# Reworking a nanobody against a fibronectin type-III domain

The target is a fibronectin type-III domain-containing protein from Cyclorrhapha, and the sequence shown may be one domain of it.

Target, numbered from its first residue: VPSQPSNFRATDIGETAVTLQWSRPTHSSENIVHYELYWNDTYANQDHHKRISNTESYTLDGLYPDTLYYIWLAARSQRGEGATTPPIPVRTKQYGKHF

Starting nanobody (VHH), numbered the same way: QVQLVESGGGPVEAGGSLRLSCAASGRTSDILFLAWFRQAPGKEREFLSVLVLKLDYISIADSVKGRFTMSRDPAKITVYLQMNGLKPEDTAVYYCAAISERGVTGSLDEDNFDDWGQGTQVTVSS

Modelled complex:
């Protein structure tokens, strides 16, 4: 199975959406067929999952504003799901607020 | 403020074991992540492991997986790094670090860790 994806991070944090970027696993000998994205909604204390295509960027939407999420990612090959990244912490922005 | 104090370092022979501790005090209810790093002389600081407190989730770097294990004391904000099969290249200052709510930036880069301990020296002789 694949090793963890590299350099997993949020690059654009909005009020209800977060753009995530990463690189394919370093020194992977396996063909990546897609990725498995996981997040924990700390407001509802619920885990979520979505299978995403074989890309290196994804915009996760449908999020609550001003909410802390933990997000982690694994690559998947024909042999199964590989190692996950450590969860990264992301807080979505407050809706429409500035002082 | 969060204060972090490492202990348990010292000299050890190659093949030996050490258990490092990191005790957190102060505003510990704000801590989201506790991590271990190390820095060998003349090298960049290296991530070793992280505990995500809310999820009770531990991740450990591939470079030390199988030799190092992270754990926590459930009764207090104390984390441990058990180091087995130590080699001379493990010689470094070992640091405990924390991300609190103010350090949430969408990555686990070392620059995002708000609080750091003073470090504990581990010296592995051949």

Every structure and every verdict on binding below was computed; nothing was measured in a laboratory.

## CDR1 and its neighbors

The starting design served as the first reference. The first variant carried L32A in CDR1 and L55M in CDR2. In the reference, the binder's Leu32 packed against target Leu68, while Leu55 lay across target Asn40, Tyr70, Trp72 and Pro87. The result was a large predicted loss, and the reference stayed in place. No reliable placement of the variant on the target was predicted, so there were no new contacts to compare. Alanine removes most of leucine's apolar bulk, which may have weakened the hold on Leu68, but the effect of L55M was not separated from it.

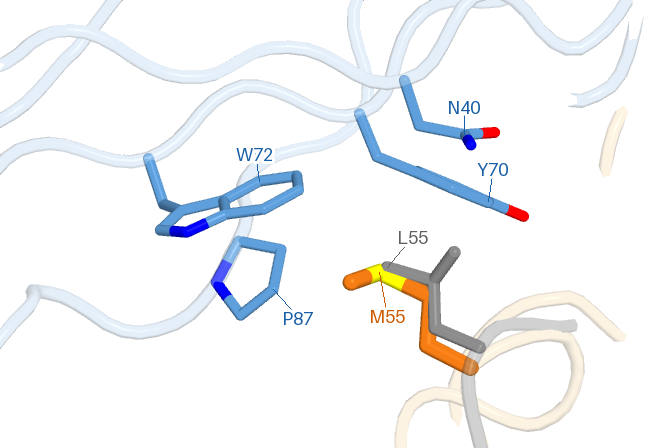
Close-up of L55M on the nanobody, with the old side chain in gray, the new one in orange, and target residues Asn40, Tyr70, Trp72 and Pro87 in blue. Each close-up shows one of several predicted models, with close polar atoms joined by dashes; only those that persist from model to model count as bonds in the text.

The next variant paired F33Y in CDR1 with V104D in CDR3. Phe33 had packed on target Tyr70 and Pro89, and Val104 on target Leu68, Pro89, Val90 and Arg91. This was a better predicted binder and became the new reference. Tyr33 kept the earlier packing, added Pro87, and its side chain hydrogen-bonded to the Pro87 backbone. Asp104 held no lasting contact, but neighboring Thr105 now packed on Pro89 and Val90 and hydrogen-bonded through its side chain to the Arg91 backbone. Leu55 lost Trp72. Tyrosine keeps the aromatic ring and adds a polar hydroxyl, a plausible part of the gain, though the two substitutions were not tested apart.

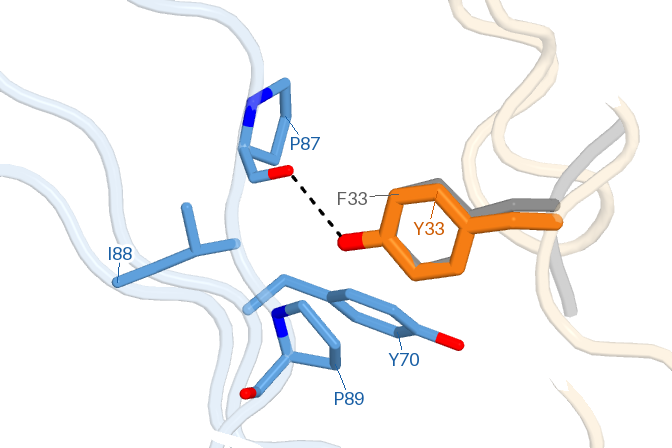
Close-up of F33Y on the nanobody, with target residues Tyr70, Pro87, Ile88 and Pro89 drawn.

A triple variant then combined Y33F in CDR1, Y57R in CDR2 and R102E in CDR3. Tyr33 had the contacts just described, Tyr57 packed on target Pro86 and Pro87, and Arg102 had no consistent contact. Predicted binding was essentially unchanged, and the reference was kept. Phe33 still packed on Tyr70, Pro87 and Pro89 but lost the hydrogen bond. Arg57 packed on Trp72 and Pro87, and Glu102 stayed out of contact. Elsewhere, framework residue Phe47 reached Pro86 and the binder's Asp62 hydrogen-bonded to target Gln4. These new contacts may have offset the lost hydrogen bond.

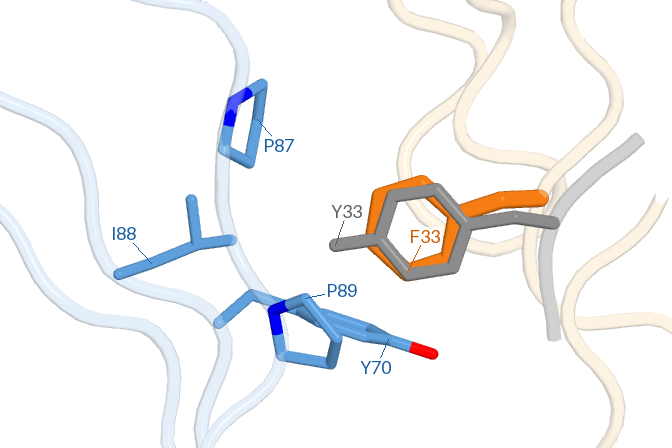
Close-up of Y33F on the nanobody in the variant that also carried Y57R and R102E, with target residues Tyr70, Pro87, Ile88 and Pro89 drawn.

Y33F was also combined with L55Y in CDR2 and E101Q in CDR3. In the reference, Leu55 packed on target Asn40, Tyr70 and Pro87, and Glu101 made only slight contact with target Arg91. The prediction again showed no meaningful change, so the reference stood. Phe33 packed on Tyr70, Pro87, Ile88 and Pro89 without the hydrogen bond. Tyr55 gave up Asn40 but covered Tyr70, Trp72 and Pro87, and Gln101 kept its slight contact. Lys54 gained a hydrogen bond to target Asn45, and Ile99 packed on Pro89. An aromatic ring at position 55 probably preserved enough packing on the target's own aromatic residues.

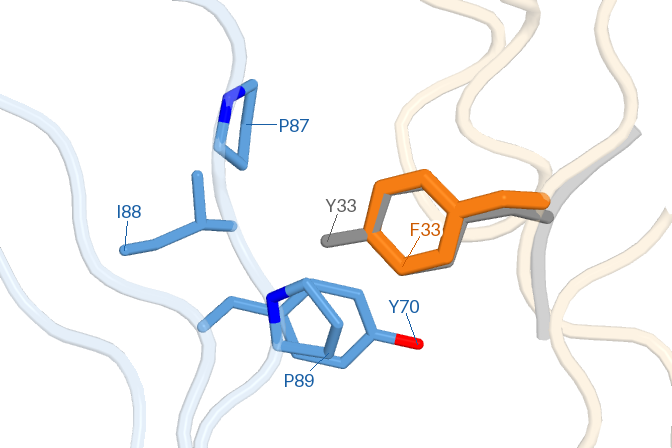
Close-up of Y33F on the nanobody in the variant that also carried L55Y and E101Q, with target residues Tyr70, Pro87, Ile88 and Pro89 drawn.

## CDR2 around position 57

The next variant joined Y57R in CDR2 to N112D near the end of CDR3. Tyr57 packed on target Pro86 and Pro87; Asn112 had no consistent contact. It was a poorer predicted binder, and the reference did not change. Arg57 again packed on Trp72 and Pro87, and Asp112 remained out of contact. Leu32, however, lost Leu68, and Thr105 lost its packing on Pro89 and Val90. Those losses fit the weaker prediction, but the contacts do not show which substitution caused them.

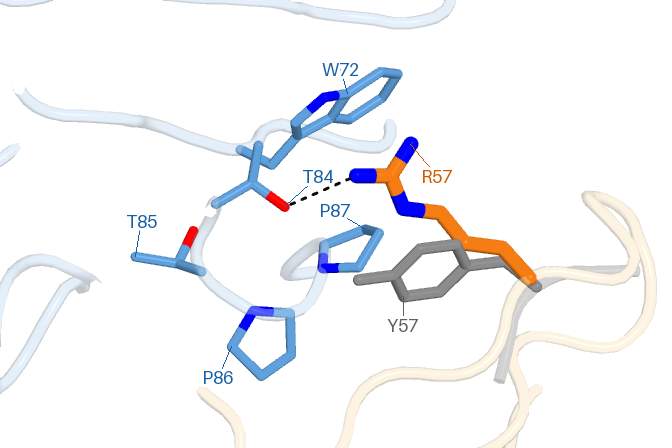
Close-up of Y57R on the nanobody in the variant that also carried N112D, with target residues Trp72, Thr84, Thr85, Pro86 and Pro87 drawn.

Y57L was tried together with E101M in CDR3. The residues replaced were Tyr57, packed on Pro86 and Pro87, and Glu101, lightly touching Arg91. The outcome was a predicted loss, and the reference held. Leu57 kept Pro87 but not Pro86, and Met101 had no consistent contact. Thr105 lost its packing on Pro89 and Val90 as well as its hydrogen bond to the Arg91 backbone. Leucine has no aromatic ring to spread over the prolines, which may have contributed.

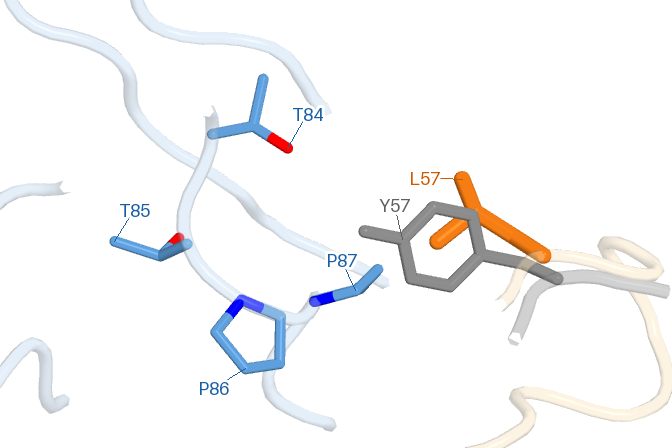
Close-up of Y57L on the nanobody, with target residues Thr84, Thr85, Pro86 and Pro87 drawn.

Another triple variant brought in L32M in CDR1, L55Y in CDR2 and T105I in CDR3. Leu32 packed on Leu68; Leu55 on Asn40, Tyr70 and Pro87; Thr105 on Pro89 and Val90, with its side chain hydrogen-bonded to the Arg91 backbone. The combination was predicted to destabilize the complex, and the reference was retained. Met32 reached Leu68, Tyr70 and Pro89, and Tyr55 covered Asn40, Tyr70, Trp72 and Pro87. New hydrogen bonds ran from Lys54 to Asn45, from the Tyr57 side chain to the Thr84 backbone, and from Ser59 to Gln4. Against this, Val52 lost Tyr70, and Ile105 kept only Pro89. Isoleucine's side chain cannot hydrogen-bond, so the lost link to Arg91 may have mattered, although the overall contact pattern does not clearly explain the loss.

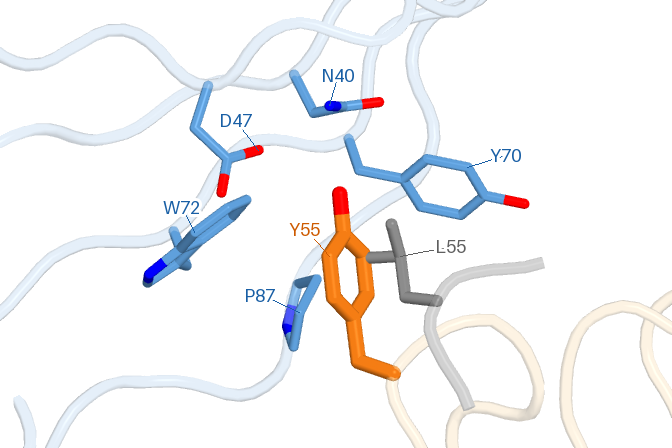
Close-up of L55Y on the nanobody, with target residues Asn40, Asp47, Tyr70, Trp72 and Pro87 drawn.

V52L and Y57P, both in CDR2, came next. Val52 packed on target Tyr70 and Pro87, and Tyr57 on Pro86 and Pro87. The predicted loss was large, and the reference remained. The variant could not be placed dependably on the target, leaving no contacts to interpret. Proline restricts the backbone and may have disturbed the loop, but the bulkier leucine at position 52 is an equally open explanation.

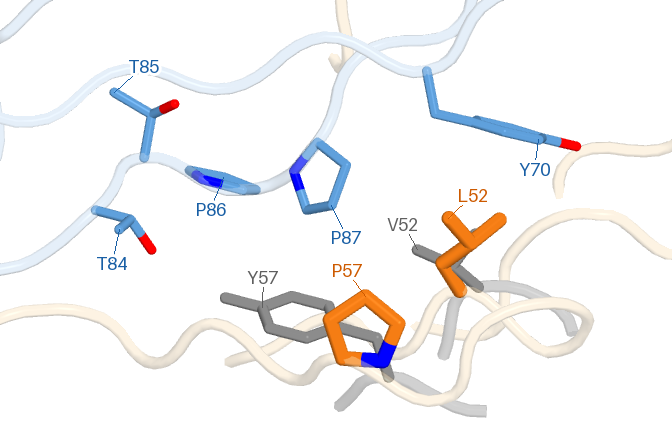
Close-up of V52L and Y57P on the nanobody, with target residues Tyr70, Thr84, Thr85, Pro86 and Pro87 drawn.

Y57R was then coupled with D104V, which put back the starting valine in CDR3. Tyr57 packed on Pro86 and Pro87, while Asp104 had no consistent contact. This pair was predicted to stabilize the complex and became the new reference. Arg57 packed on Trp72 and Pro87 and hydrogen-bonded to Thr84. Val104 packed on Leu68, Pro89, Val90 and Arg91, and Leu55 regained Trp72. Thr105 lost its packing on Pro89 and Val90 and its hydrogen bond. An apolar valine suits the largely apolar surface around Leu68 and Val90, a likely contribution that was not isolated from that of Arg57.

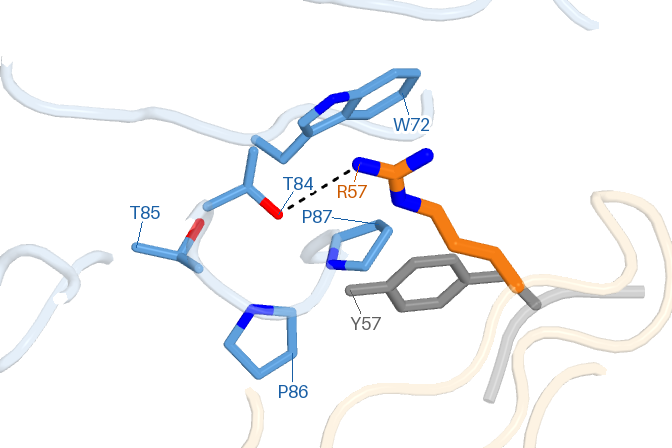
Close-up of Y57R on the nanobody in the variant that also carried D104V, with target residues Trp72, Thr84, Thr85, Pro86 and Pro87 drawn.

## CDR3 beside CDR1

The following variant introduced Y33R in CDR1 and G106L in CDR3. Tyr33 packed on Tyr70, Pro87 and Pro89 and hydrogen-bonded to the Pro87 backbone. Gly106 made backbone-to-backbone hydrogen bonds with target Ala10 and Pro89. It was a far poorer predicted binder, and the reference was unchanged. Its position on the target was too uncertain to read contacts from. Leucine adds bulk where the binder's backbone meets the target's, a possible cause, as is the loss of the aromatic ring at position 33.

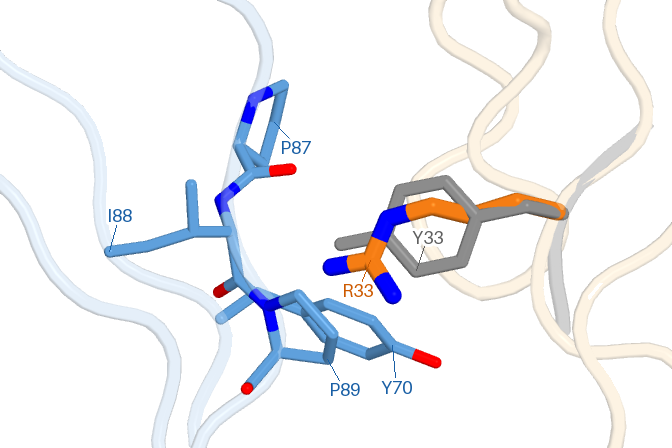
Close-up of Y33R on the nanobody, laid onto the earlier design's pose, with target residues Tyr70, Pro87, Ile88 and Pro89 drawn.

Two CDR3 substitutions followed, V104T and S107A. Val104 packed on Leu68, Pro89, Val90 and Arg91; Ser107 made slight contact with Arg9, Ile88 and Pro89. The variant suffered a large predicted loss and was not carried forward. Thr104 kept only Pro89, whereas Ala107 retained the same slight contacts. Threonine is close to valine in size but more polar, so it is probably less at home against this apolar surface.

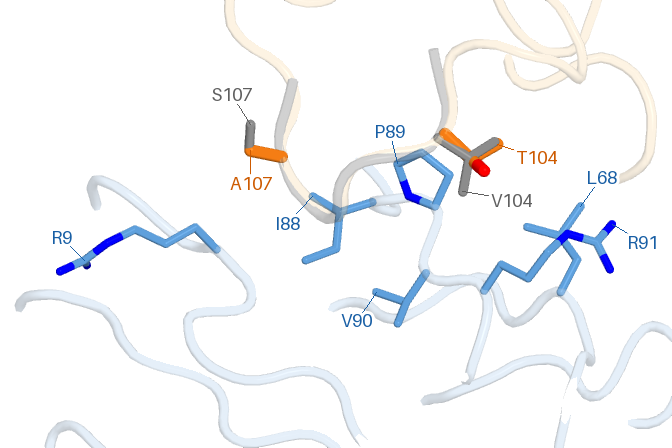
Close-up of V104T and S107A on the nanobody, with target residues Arg9, Leu68, Ile88, Pro89, Val90 and Arg91 drawn.

Y33F reappeared alongside V52D and K54S in CDR2. Tyr33 had its packing and hydrogen bond at Pro87, Val52 packed on Tyr70 and Pro87, and Lys54 on Thr42 and Tyr70. The three together were predicted to destabilize the complex severely, so the reference stayed. No trustworthy arrangement on the target emerged. Aspartate puts a negative charge where an apolar side chain had met Tyr70 and Pro87, which may be the main problem, although the variant does not isolate it.

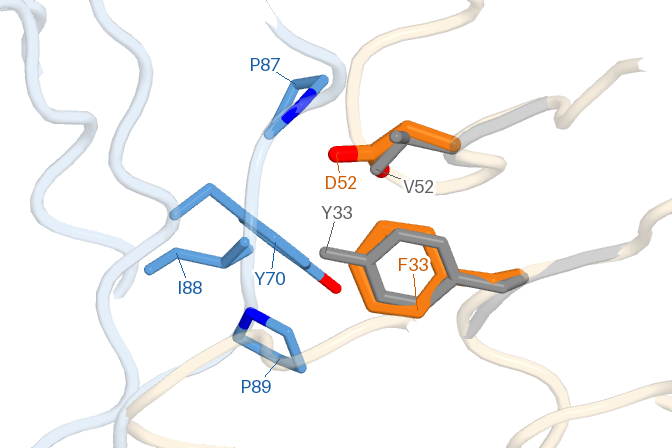
Close-up of Y33F and V52D on the nanobody, laid onto the earlier design's pose, with target residues Tyr70, Pro87, Ile88 and Pro89 drawn.

Y33F was next paired with T105P in CDR3. Tyr33 had the same contacts as before, and Thr105 only grazed target Ile13 and Pro89. Predicted binding was weaker, and the reference was kept. Phe33 held its packing on Tyr70, Pro87 and Pro89 but lost the hydrogen bond, while Pro105 packed on Pro89. Proline's restricted backbone may have strained CDR3, but the contacts alone cannot settle that.

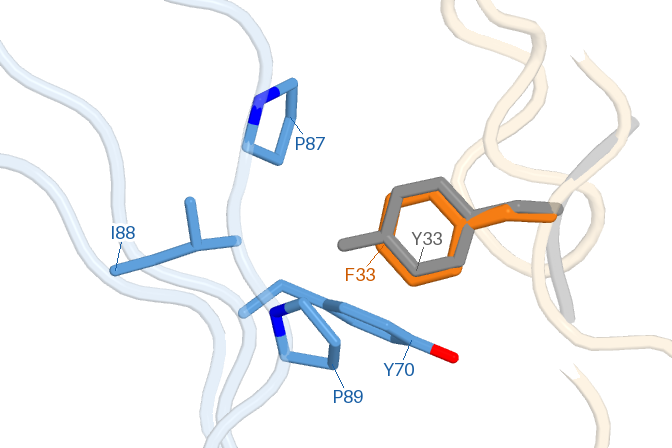
Close-up of Y33F on the nanobody in the variant that also carried T105P, with target residues Tyr70, Pro87, Ile88 and Pro89 drawn.

L32F in CDR1 was combined with L108I in CDR3. Leu32 packed on Leu68, and Leu108 on Pro86. This brought a large predicted loss, leaving the reference as it was. Phe32 still packed on Leu68, but Ile108 packed on Ile88 instead of Pro86, and Val104 lost Leu68. The changed side-chain shapes probably disturbed the neighboring packing, with neither substitution singled out.

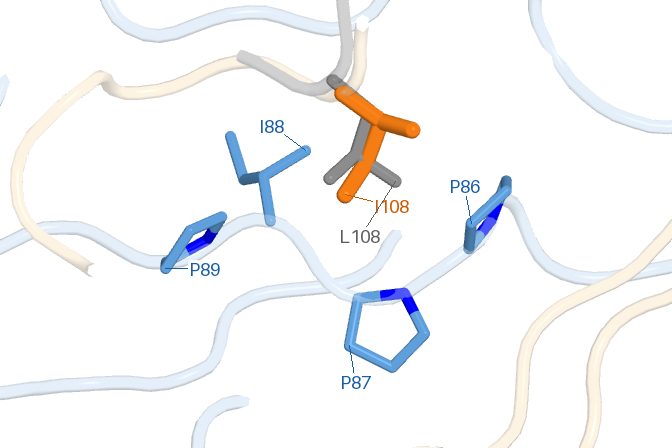
Close-up of L108I on the nanobody, with target residues Pro86, Pro87, Ile88 and Pro89 drawn.

A further triple variant held V52G and R57V in CDR2 and V104Y in CDR3. Val52 packed on Tyr70 and Pro87; Arg57 packed on Trp72 and Pro87 and hydrogen-bonded to Thr84; Val104 covered Leu68, Pro89, Val90 and Arg91. It was a much poorer predicted binder, and the reference survived. Again, the predicted placement was too unsure to supply contacts. Glycine removes the apolar side chain at position 52, one likely factor among three.

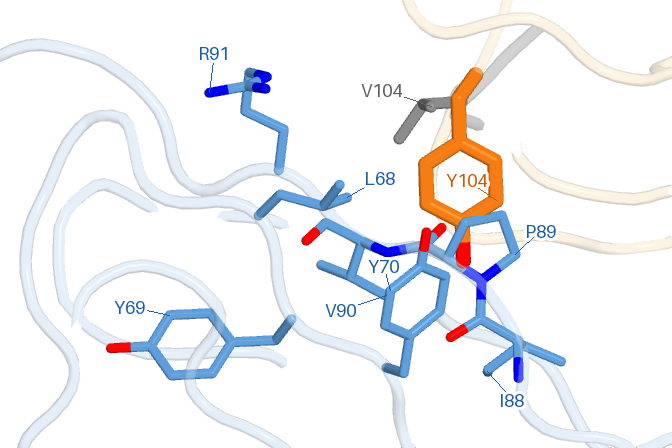
Close-up of V104Y on the nanobody, laid onto the earlier design's pose, with target residues Leu68, Tyr69, Tyr70, Ile88, Pro89, Val90 and Arg91 drawn.

## The tip of CDR2 and the surrounding loops

D30G in CDR1, K54S in CDR2 and I99L in CDR3 were introduced together. Asp30 and Ile99 had no consistent contact with the target, while Lys54 packed on Thr42 and Tyr70. The variant showed a predicted gain and replaced the reference. Ser54 only brushed Tyr70, and Gly30 and Leu99 remained out of contact. Phe47 gained Pro86, while Leu55 lost Pro87. The contacts do not account for the improvement, nor do they show which substitution mattered.

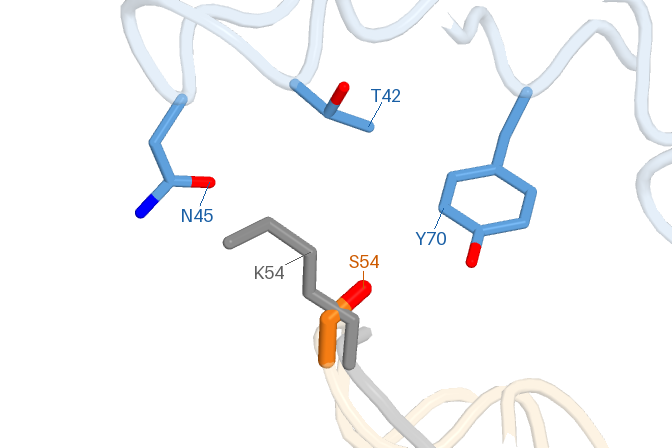
Close-up of K54S on the nanobody, with target residues Thr42, Asn45 and Tyr70 drawn.

The new reference was then given S54A in CDR2 and D109E in CDR3. Ser54 lightly touched Tyr70, and Asp109 made no consistent contact. Predicted binding was about the same, and the reference was not replaced. Ala54 kept the light touch, Glu109 stayed out of contact, and Val104 lost Arg91. Both substitutions were small changes at positions with little contact to lose, which fits the result.

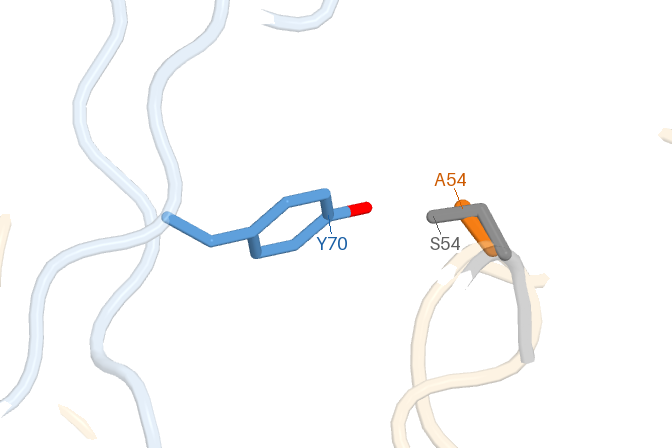
Close-up of S54A on the nanobody, with target residue Tyr70 drawn.

L32W in CDR1 and L55D in CDR2 were tested as a pair. Leu32 packed on Leu68, and Leu55 on Asn40, Tyr70 and Trp72. A large predicted loss followed, and the reference stood. The model gave no dependable placement. Aspartate's charge is a poor match for the aromatic surface that Leu55 had covered, though the much larger tryptophan could also be responsible.

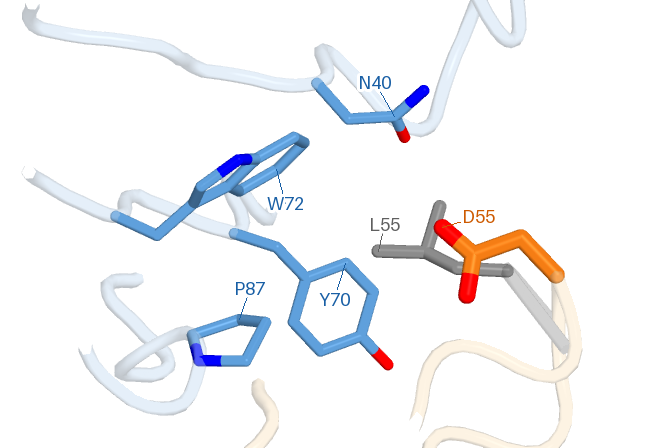
Close-up of L55D on the nanobody, laid onto the earlier design's pose, with target residues Asn40, Tyr70, Trp72 and Pro87 drawn.

V104L and L108G changed two CDR3 positions at once. Val104 packed on Leu68, Pro89, Val90 and Arg91, and Leu108 on Pro86. The variant was predicted to bind far less well and did not displace the reference. Its contacts could not be assigned with confidence. Glycine leaves no side chain to pack on Pro86, a likely contribution, but the longer leucine at position 104 may also have been harmful.

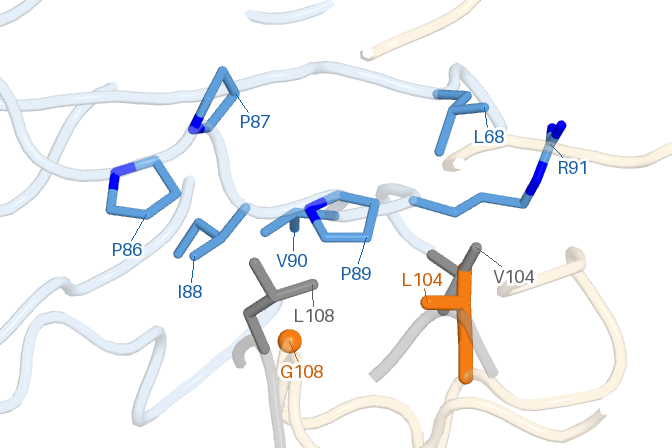
Close-up of V104L and L108G on the nanobody, with target residues Leu68, Pro86, Pro87, Ile88, Pro89, Val90 and Arg91 drawn.

## The final design

The best predicted binder was the variant that brought in D30G, K54S and I99L. It also carried F33Y and Y57R from earlier references and had the starting Val104. It was a far better predicted binder than the starting design, with a confidently modelled interface.

Final nanobody: QVQLVESGGGPVEAGGSLRLSCAASGRTSGILYLAWFRQAPGKEREFLSVLVLSLDRISIADSVKGRFTMSRDPAKITVYLQMNGLKPEDTAVYYCAALSERGVTGSLDEDNFDDWGQGTQVTVSS

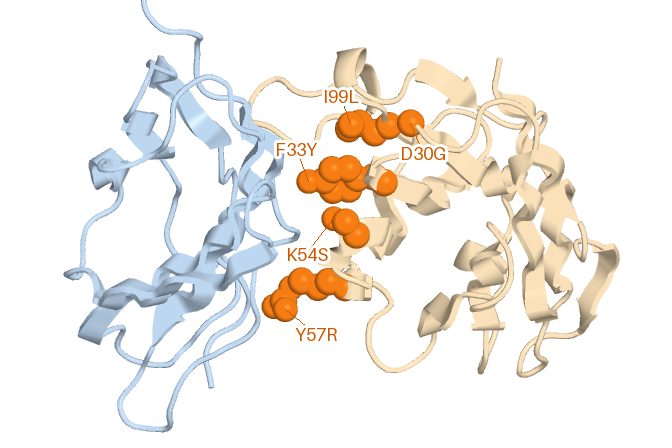
The whole final complex, with the target in pale blue, the nanobody in pale orange, and the side chains that differ from the starting design as orange spheres.

## What this target wants from a binder

The predictions favor a compact apolar surface on the binder, facing Leu68, Tyr70, Trp72, Pro86, Pro87, Pro89 and Val90 of the target. Val104 is central to it: threonine, tyrosine and leucine there all appeared in variants with large predicted losses. Aspartate is less clear-cut, because it arrived in an improved variant and left in another. Val52 also looks worth keeping, since leucine, aspartate and glycine all accompanied large losses. So does Leu32, where no replacement came with a gain.

Position 33 favors an aromatic side chain. Tyrosine adds a hydrogen bond to the Pro87 backbone, but phenylalanine was sometimes tolerated, so the value of that bond is uncertain. Position 55 favors leucine, with tyrosine a possible alternative; aspartate is best avoided. At position 57, arginine can pack on Trp72 and Pro87 and hydrogen-bond to Thr84. Its results varied with its partners, and its gain came alongside Val104.

In CDR3, Gly106 and Leu108 are best left alone, since their replacements came only with large losses. Glu101 forms a modelled salt bridge with Arg91, so a negative charge suits that spot, although glutamine was tolerated in one combination. Position 54 seems to need only a small side chain. Most of these substitutions were tested in combination, so the advice for any single position remains provisional.